User: Which surface of the bacterial DUF4435 domain-containing protein does this 73-residue minibinder cover?

Target: MKYHIEDLRDQLHNHNWIVLKESEGNDLDISEYWTIRHRYQPNKTCTLVFEGMDDLEVLPIEKSYACFLSEEPTISLYFSKSIKLWKRDLNTFILNLNSFIIY

Starting binder: MSEEERKRTAEQLKEIYKKAEIREKRMAATFERSMKMAEEKEEKKVVREERKHFEKQMKKFKKRVKELIKEFS

This is the structural model for those sequences.
Amino acid sequence: MKYHIEDLRDQLHNHNWIVLKESEGNDLDISEYWTIRHRYQPNKTCTLVFEGMDDLEVLPIEKSYACFLSEEPTISLYFSKSIKLWKRDLNTFILNLNSFIIY
Amino acid sequence: MSEEERKRTAEQLKEIYKKAEIREKRMAATFERSMKMAEEKEEKKVVREERKHFEKQMKKFKKRVKELIKEFS
């Protein structure tokens, strides 16, 4: 959904994450890679991997259906069509991301 | 397309298939977390429906990739 990516950007920004670079995906199933850094961890970067494919065609990031942290793939986010679940899952994802980088 | 190009394509498709299976395992864990976080009956229903949809799409994708592997082998 279009609002998923905008919400994610806003929540990253509000929790002191900076998107340093947005790179084209590869293969048939990766829409984009985002290199991100926490403001208070200047020497550590990590990568969000956005998944999106339909019948062997890579989807633009606005149509991707999930992302995960490359360094710890269990930290992942499904782009639910339910706004209520989305907001809850997004908040949990940001908390997990913060715990990963700070701790 | 040359025979070498066909073989390279088949190997790339096999790698895509392996990655798809890894993605299925990761998404299964993601759906389980969402199910645990869901507080209301309606939220749990949405998680189950979205999981079913994902599993159906992955099955379709994997089937198509297998067909292409055979075609280029």
């Amino acid at each position: 959904m279009k609002y998923h990516i905008e919400d994610l950007r806003d929540q990253l920004h509000n929790h002191n994450w900076i998107v340093l670079k947005e790179s084209e995906g590869n293969d048939l199933d990766i829409s984009e890679y985002w290199t991100i850094r926490h403001r208070y961890q200047p020497n550590k970067t990590c990568t969000l991997v956005f998944e999106g494919m339909d019948d062997l065609e890579v989807l633009p990031i606005e149509k991707s259906y999930a992302c995960f942290l490359s360094e710890e793939p269990t930290i992942s986010l499904y782009f639910s069509k339910s706004i209520k679940l989305w907001k809850r899952d997004l908040n949990t994802f940001i908390l997990n991301l913060n715990s990963f980088i700070i701790y | 397309m040359s025979e070498e190009e066909r073989k390279r394509t088949a190997e790339q498709l096999k790698e895509i298939y392996k990655k798809a299976e890894i993605r299925e395992k990761r998404m299964a864990a993601t759906f389980e977390r969402s199910m645990k976080m869901a507080e209301e009956k309606e939220e749990k229903k949405v998680v189950r429906e979205e999981r079913k949809h994902f599993e159906k799409q992955m099955k379709k994708f994997k089937k198509r990739v297998k067909e292409l592997i055979k075609e280029f082998s």

Reply: Its two helices cross the target's strands around Glu51, Met53 and Tyr78, reaching loop residues Leu28 and Leu56 and a helix bearing Arg88 and Asp89. Every structure and binding outcome here comes from computation rather than experiment.

User: Binder Ser34, in helix 1, hydrogen-bonds to target Asp89. Does S34L match, exceed or fall short of the starting binding?

Reply: It far exceeds it in the prediction. Leucine packs against target Tyr78 and Asp89, and binder Arg33 gains a salt bridge to Asp89. Covering the aromatic ring probably outweighs the lost hydrogen bond. This becomes the working design, the basis for comparison.

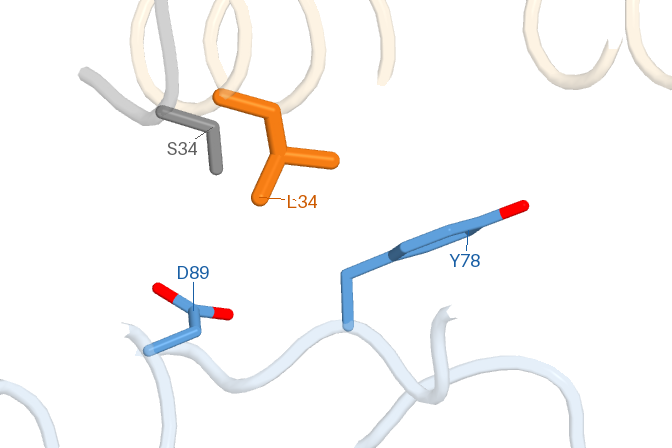
S34L beside target Tyr78 and Asp89, with the old side chain gray, the new orange and target residues blue. These views use one predicted model apiece and draw its polar contacts as dashes; some don't hold up in repeat predictions, and the text doesn't count them.

User: Binder Arg33 bonds to target Ser76 and Asp89, while binder Arg64 has no steady partner. Would R33A with R64M leave binding unaffected?

Reply: No, predicted binding drops. Methionine meets target Asp55, but alanine loses Arg33's bonds, the likelier cause.

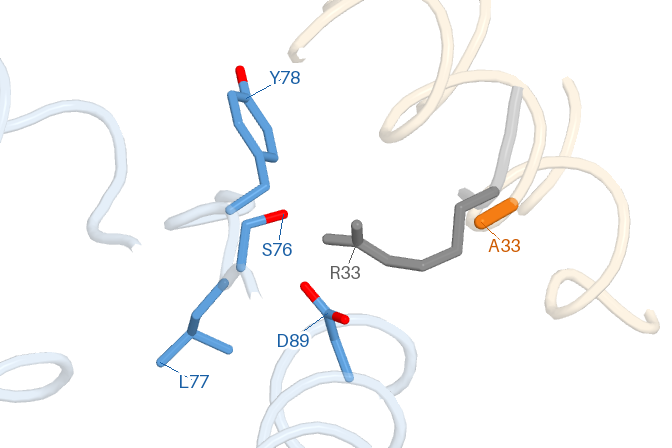
R33A near target Ser76 and Asp89.

User: What does R33G alone do, replacing that same arginine?

Reply: It loosens the modelled interaction. Glycine holds no steady contact, supporting a role for arginine's bonds, and may also destabilize the helix.

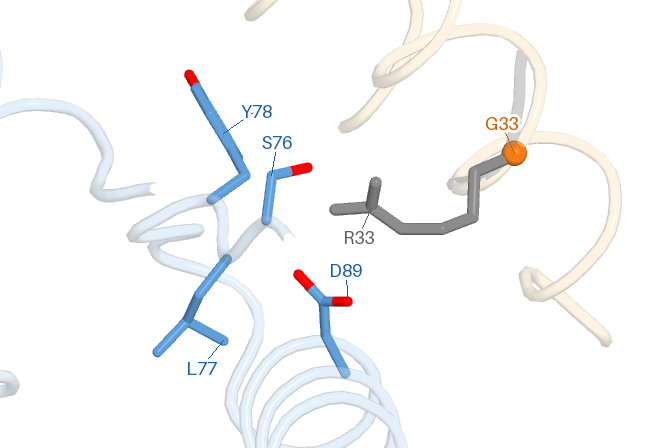
R33G near target Ser76 and Asp89.

User: In helix 1, Arg26 touches target Glu51 and Phe68, and Met37 touches target Arg88 and Asp89. How does R26Y with M37E compare?

Reply: Predicted binding falls short. Tyrosine trades the Glu51 salt bridge for packing against target Pro73 and Thr74, while glutamate puts negative charge beside Asp89. Either could hurt.

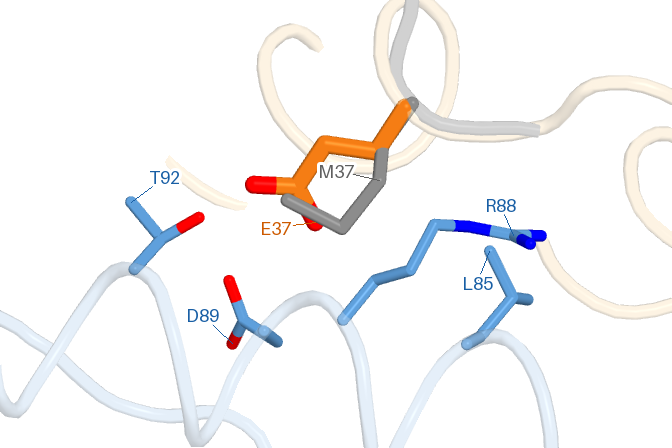
M37E near target Arg88 and Asp89.

User: In helix 2, Glu43 contacts target Lys84, Leu85 and Arg88, and Glu50 contacts target Tyr78, Ser80 and Lys81. Is binding unchanged by E43S with E50D?

Reply: Essentially yes, by prediction. Serine makes little contact, and aspartate hydrogen-bonds to Tyr78. A new salt bridge from binder Glu40 to Arg88 may compensate. Neutral steps like this are not carried forward.

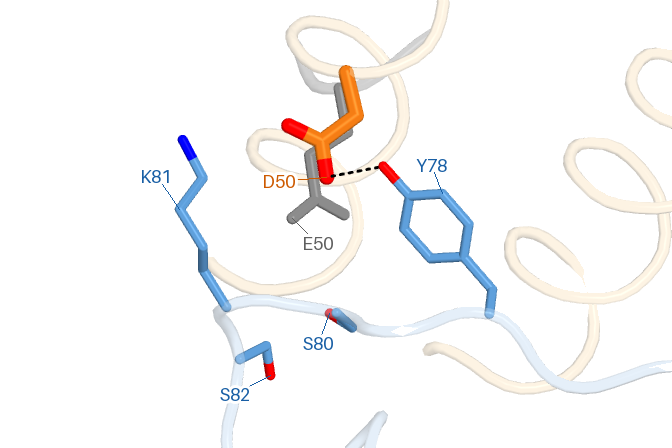
E50D near target Tyr78, Ser80 and Lys81.

User: Binder Thr30 rests against target Tyr78, and binder Gln57 against target Met53. What do T30A and Q57N do together?

Reply: Nothing notable; the computed interaction holds. Both shorter side chains largely lose contact, suggesting that this packing contributes little.

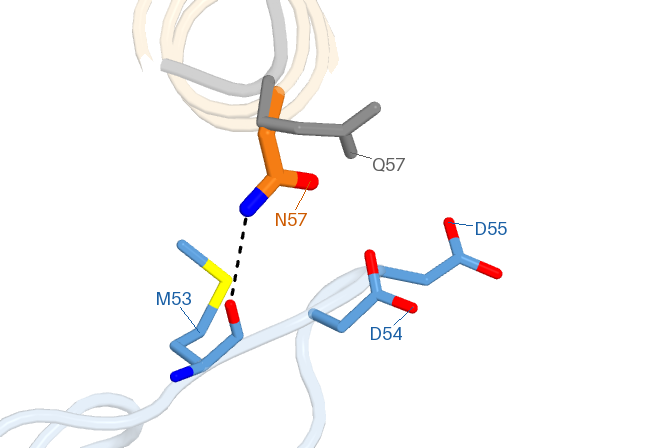
Q57N near target Met53.

User: Binder Lys19 grazes target Asp27, and Glu39, in the binder's loop, salt-bridges to target Arg88. Does K19N with E39Q match, beat or trail the working design?

Reply: It beats it in predicted binding, and both mutations stay. Asparagine brushes target Asp29, and glutamine still lies against Arg88. Binder Ile16 and Phe61 gain packing around Asp29, which may help, though neither mutation can be credited alone.

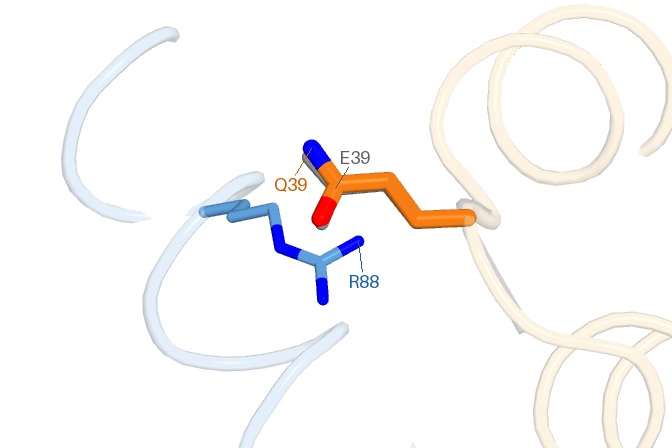
E39Q beside target Arg88.

User: Binder loop residue Glu40 salt-bridges to target Lys84. Would E40H leave binding unaffected?

Reply: Yes, predicted binding is about the same. Histidine finds no lasting partner, so that bridge seems dispensable.

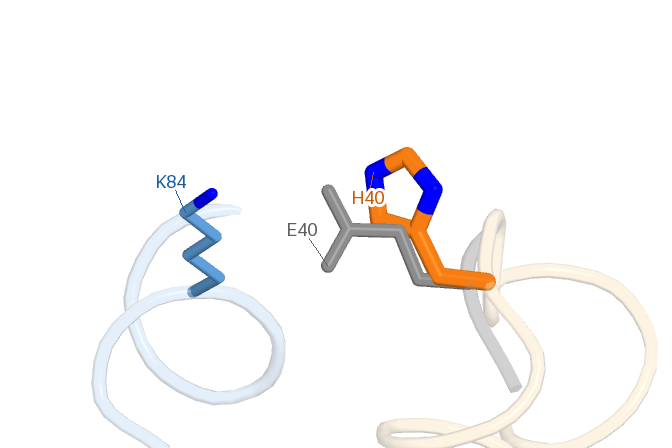
E40H near target Lys84.

User: Binder Arg64 now hydrogen-bonds to the backbone of target Asp55. What does R64H do?

Reply: The modelled interaction holds. Histidine loses the bond, which apparently matters little.

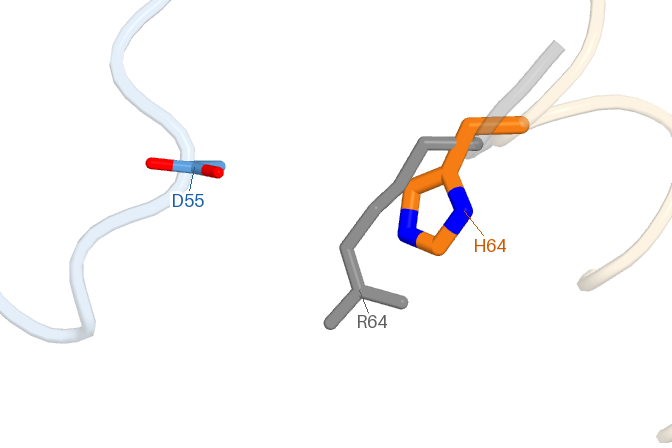
R64H near target Asp55.

User: Binder Glu50 lies against target Tyr78 and hydrogen-bonds to Ser80 and the Lys81 backbone. How does E50M compare?

Reply: Predicted binding falls far short. Methionine keeps only the Tyr78 packing, and binder Arg23 loses its bridge to target Glu51. Since aspartate is tolerated, this site probably wants a hydrogen-bonding carboxylate, with some freedom over its partner.

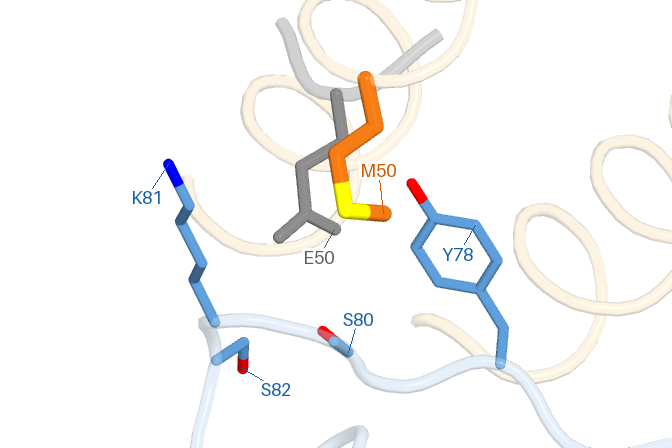
E50M near target Tyr78, Ser80 and Lys81.

User: Is binding indifferent to R64Y, replacing the arginine bonded to target Asp55?

Reply: Essentially yes, in the prediction. Tyrosine leans on Asp55 instead, again suggesting a tolerant position.

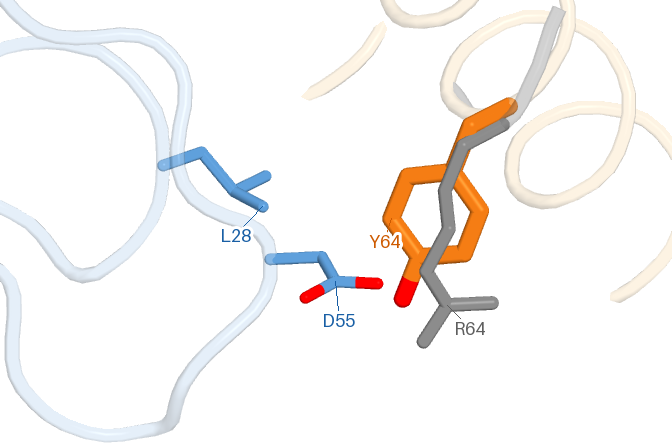
R64Y near target Leu28 and Asp55.

User: Binder Phe31 touches target Tyr78, and binder Met58 touches target Met53. What does F31D with M58S do?

Reply: It tightens the predicted interaction, and both join the working design. Aspartate has no steady contact and serine only skims Met53. Binder Met37 gains target Thr92, and binder Phe61 and Arg64 gain target Leu56, but other contacts vanish, leaving no clear explanation.

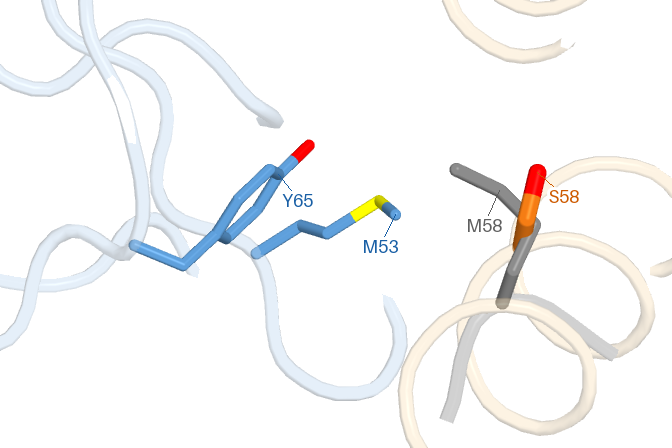
M58S near target Met53 and Tyr65.

User: Binder Arg23 salt-bridges to target Asp29 and Glu51 and hydrogen-bonds to Tyr65; binder Glu40 pairs with target Lys84. Does R23E with E40R retain binding?

Reply: It falls far short, with no reliable binding arrangement predicted. Placing glutamate between two acids is the likelier problem, since position 40 tolerates histidine, but this step does not isolate it.

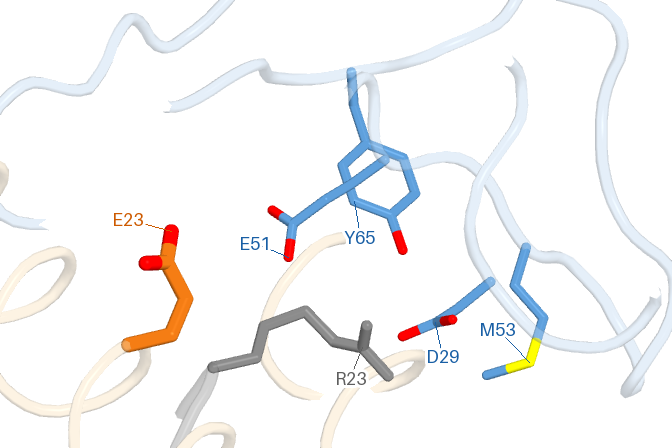
R23E with target Asp29, Glu51 and Tyr65.

User: Binder Met37 touches target Arg88, Asp89 and Thr92; binder Phe61 covers target Leu28, Asp29, Met53 and Leu56. Would M37Q with F61M leave binding unaffected?

Reply: No, it is expected to drop. Glutamine hydrogen-bonds to Asp89 but loses the other partners, and methionine reaches only Met53 and Leu56. Reduced packing at either site could be responsible.

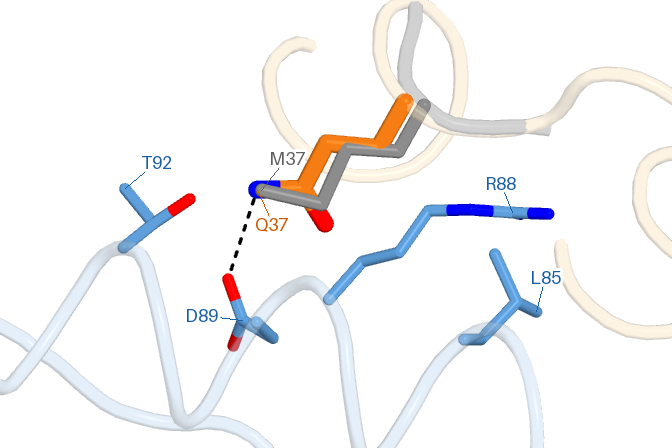
M37Q near target Arg88, Asp89 and Thr92.

User: Binder Glu43 pairs with target Arg88, and Phe61 covers that same patch around target Met53. What does E43Y with F61K do?

Reply: It greatly loosens the predicted interaction, leaving no dependable model of the complex. Lysine's charge plausibly suits that largely nonpolar patch poorly, though the bulky tyrosine may contribute.

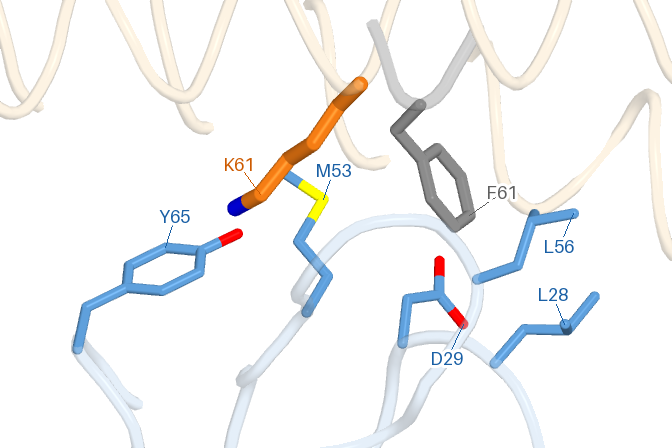
F61K laid onto the earlier design's pose, near target Leu28, Met53 and Leu56.

User: Binder Arg33 bonds to target Ser76 and Asp89, and binder Val46 touches target Ser82. How does R33D with V46F compare?

Reply: Computed binding falls far short. Phenylalanine still touches Ser82, but aspartate loses arginine's bonds, and binder Met37 also sheds contacts. Repulsion from Asp89 may add to the cost of removing arginine.

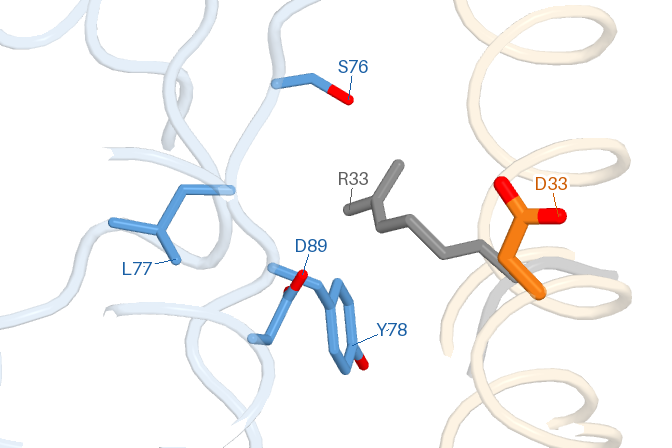
R33D near target Ser76 and Asp89.

User: Binder Thr30 sits against target Tyr78. Is binding unchanged by T30K?

Reply: Yes, essentially, as modelled. Lysine also lies against the ring, and with alanine tolerated too, this position looks permissive.

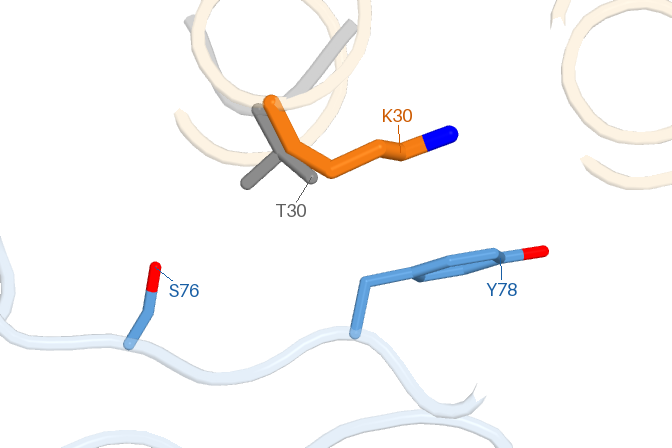
T30K near target Ser76 and Tyr78.

User: Binder Leu34 touches target Tyr78 and Asp89, while Phe61 spans the target's Met53 patch. What does L34Y with F61I do?

Reply: It sharply loosens the predicted interaction. Tyrosine adds hydrogen bonds to Asp89 and the Tyr78 backbone, but binder Arg33 loses target Ser76, and isoleucine reaches only Met53. Crowding at 34, lost coverage at 61, or both may outweigh the new bonds.

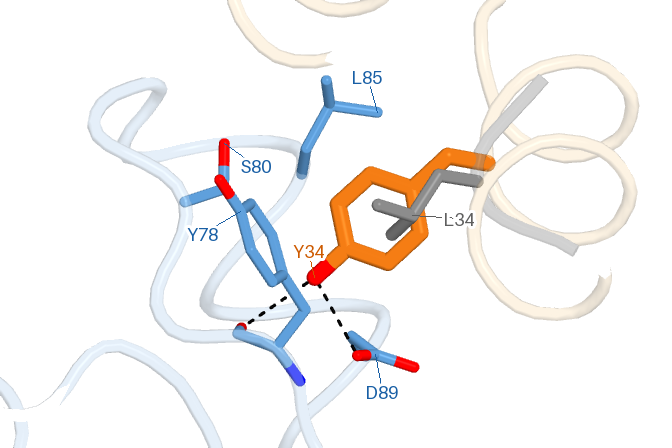
L34Y near target Tyr78, Ser80, Leu85 and Asp89.

User: Binder Ala38 grazes target Leu85 and Arg88, and binder Ser58 grazes target Met53. Does A38L with S58I match, exceed or fall short of the working design?

Reply: It falls far short, and the prediction cannot place the binder reliably. Leucine may lack room beside the target's helix, but the contacts do not establish a cause.

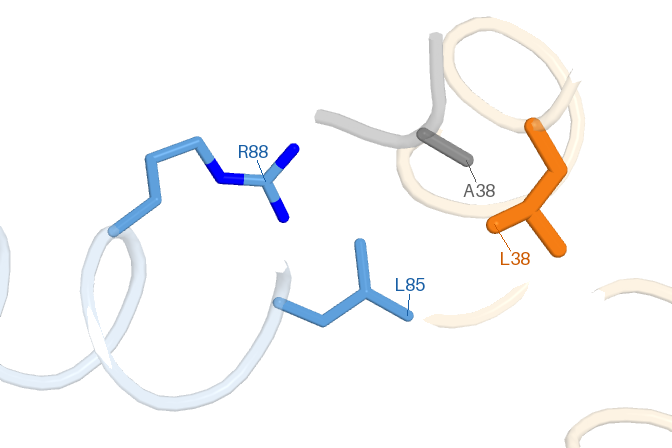
A38L with target Leu85 and Arg88.

User: Which design comes out best, and what does this target want?

Reply: The best carries S34L, K19N, E39Q, F31D and M58S, with a confidently modelled interface and far better predicted binding than the start.

Final binder: MSEEERKRTAEQLKEIYKNAEIREKRMAATDERLMKMAQEKEEKKVVREERKHFEKQSKKFKKRVKELIKEFS

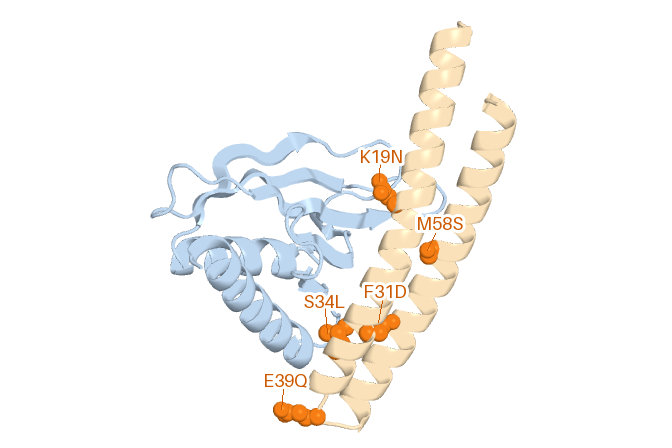
The final complex, target pale blue and binder pale orange, with side chains that differ from the start as orange spheres.

The predictions favor leucine at binder position 34 against target Tyr78, arginine at 33 for target Ser76 and Asp89, and a carboxylate at 50 near target Tyr78 and Ser80. Less directly, paired mutations support arginine at 23 for target Asp29 and Glu51, arginine at 26 for Glu51, methionine at 37 against the target's helix, and phenylalanine at 61 across target Leu28, Met53 and Leu56.

Binder positions 30, 40 and 64 tolerate some variation. The predictions argue against removing Arg33 or making position 50 nonpolar and, more tentatively, against acids at 23 or 37, charge or smaller side chains at 61, and added bulk at 34 or 38.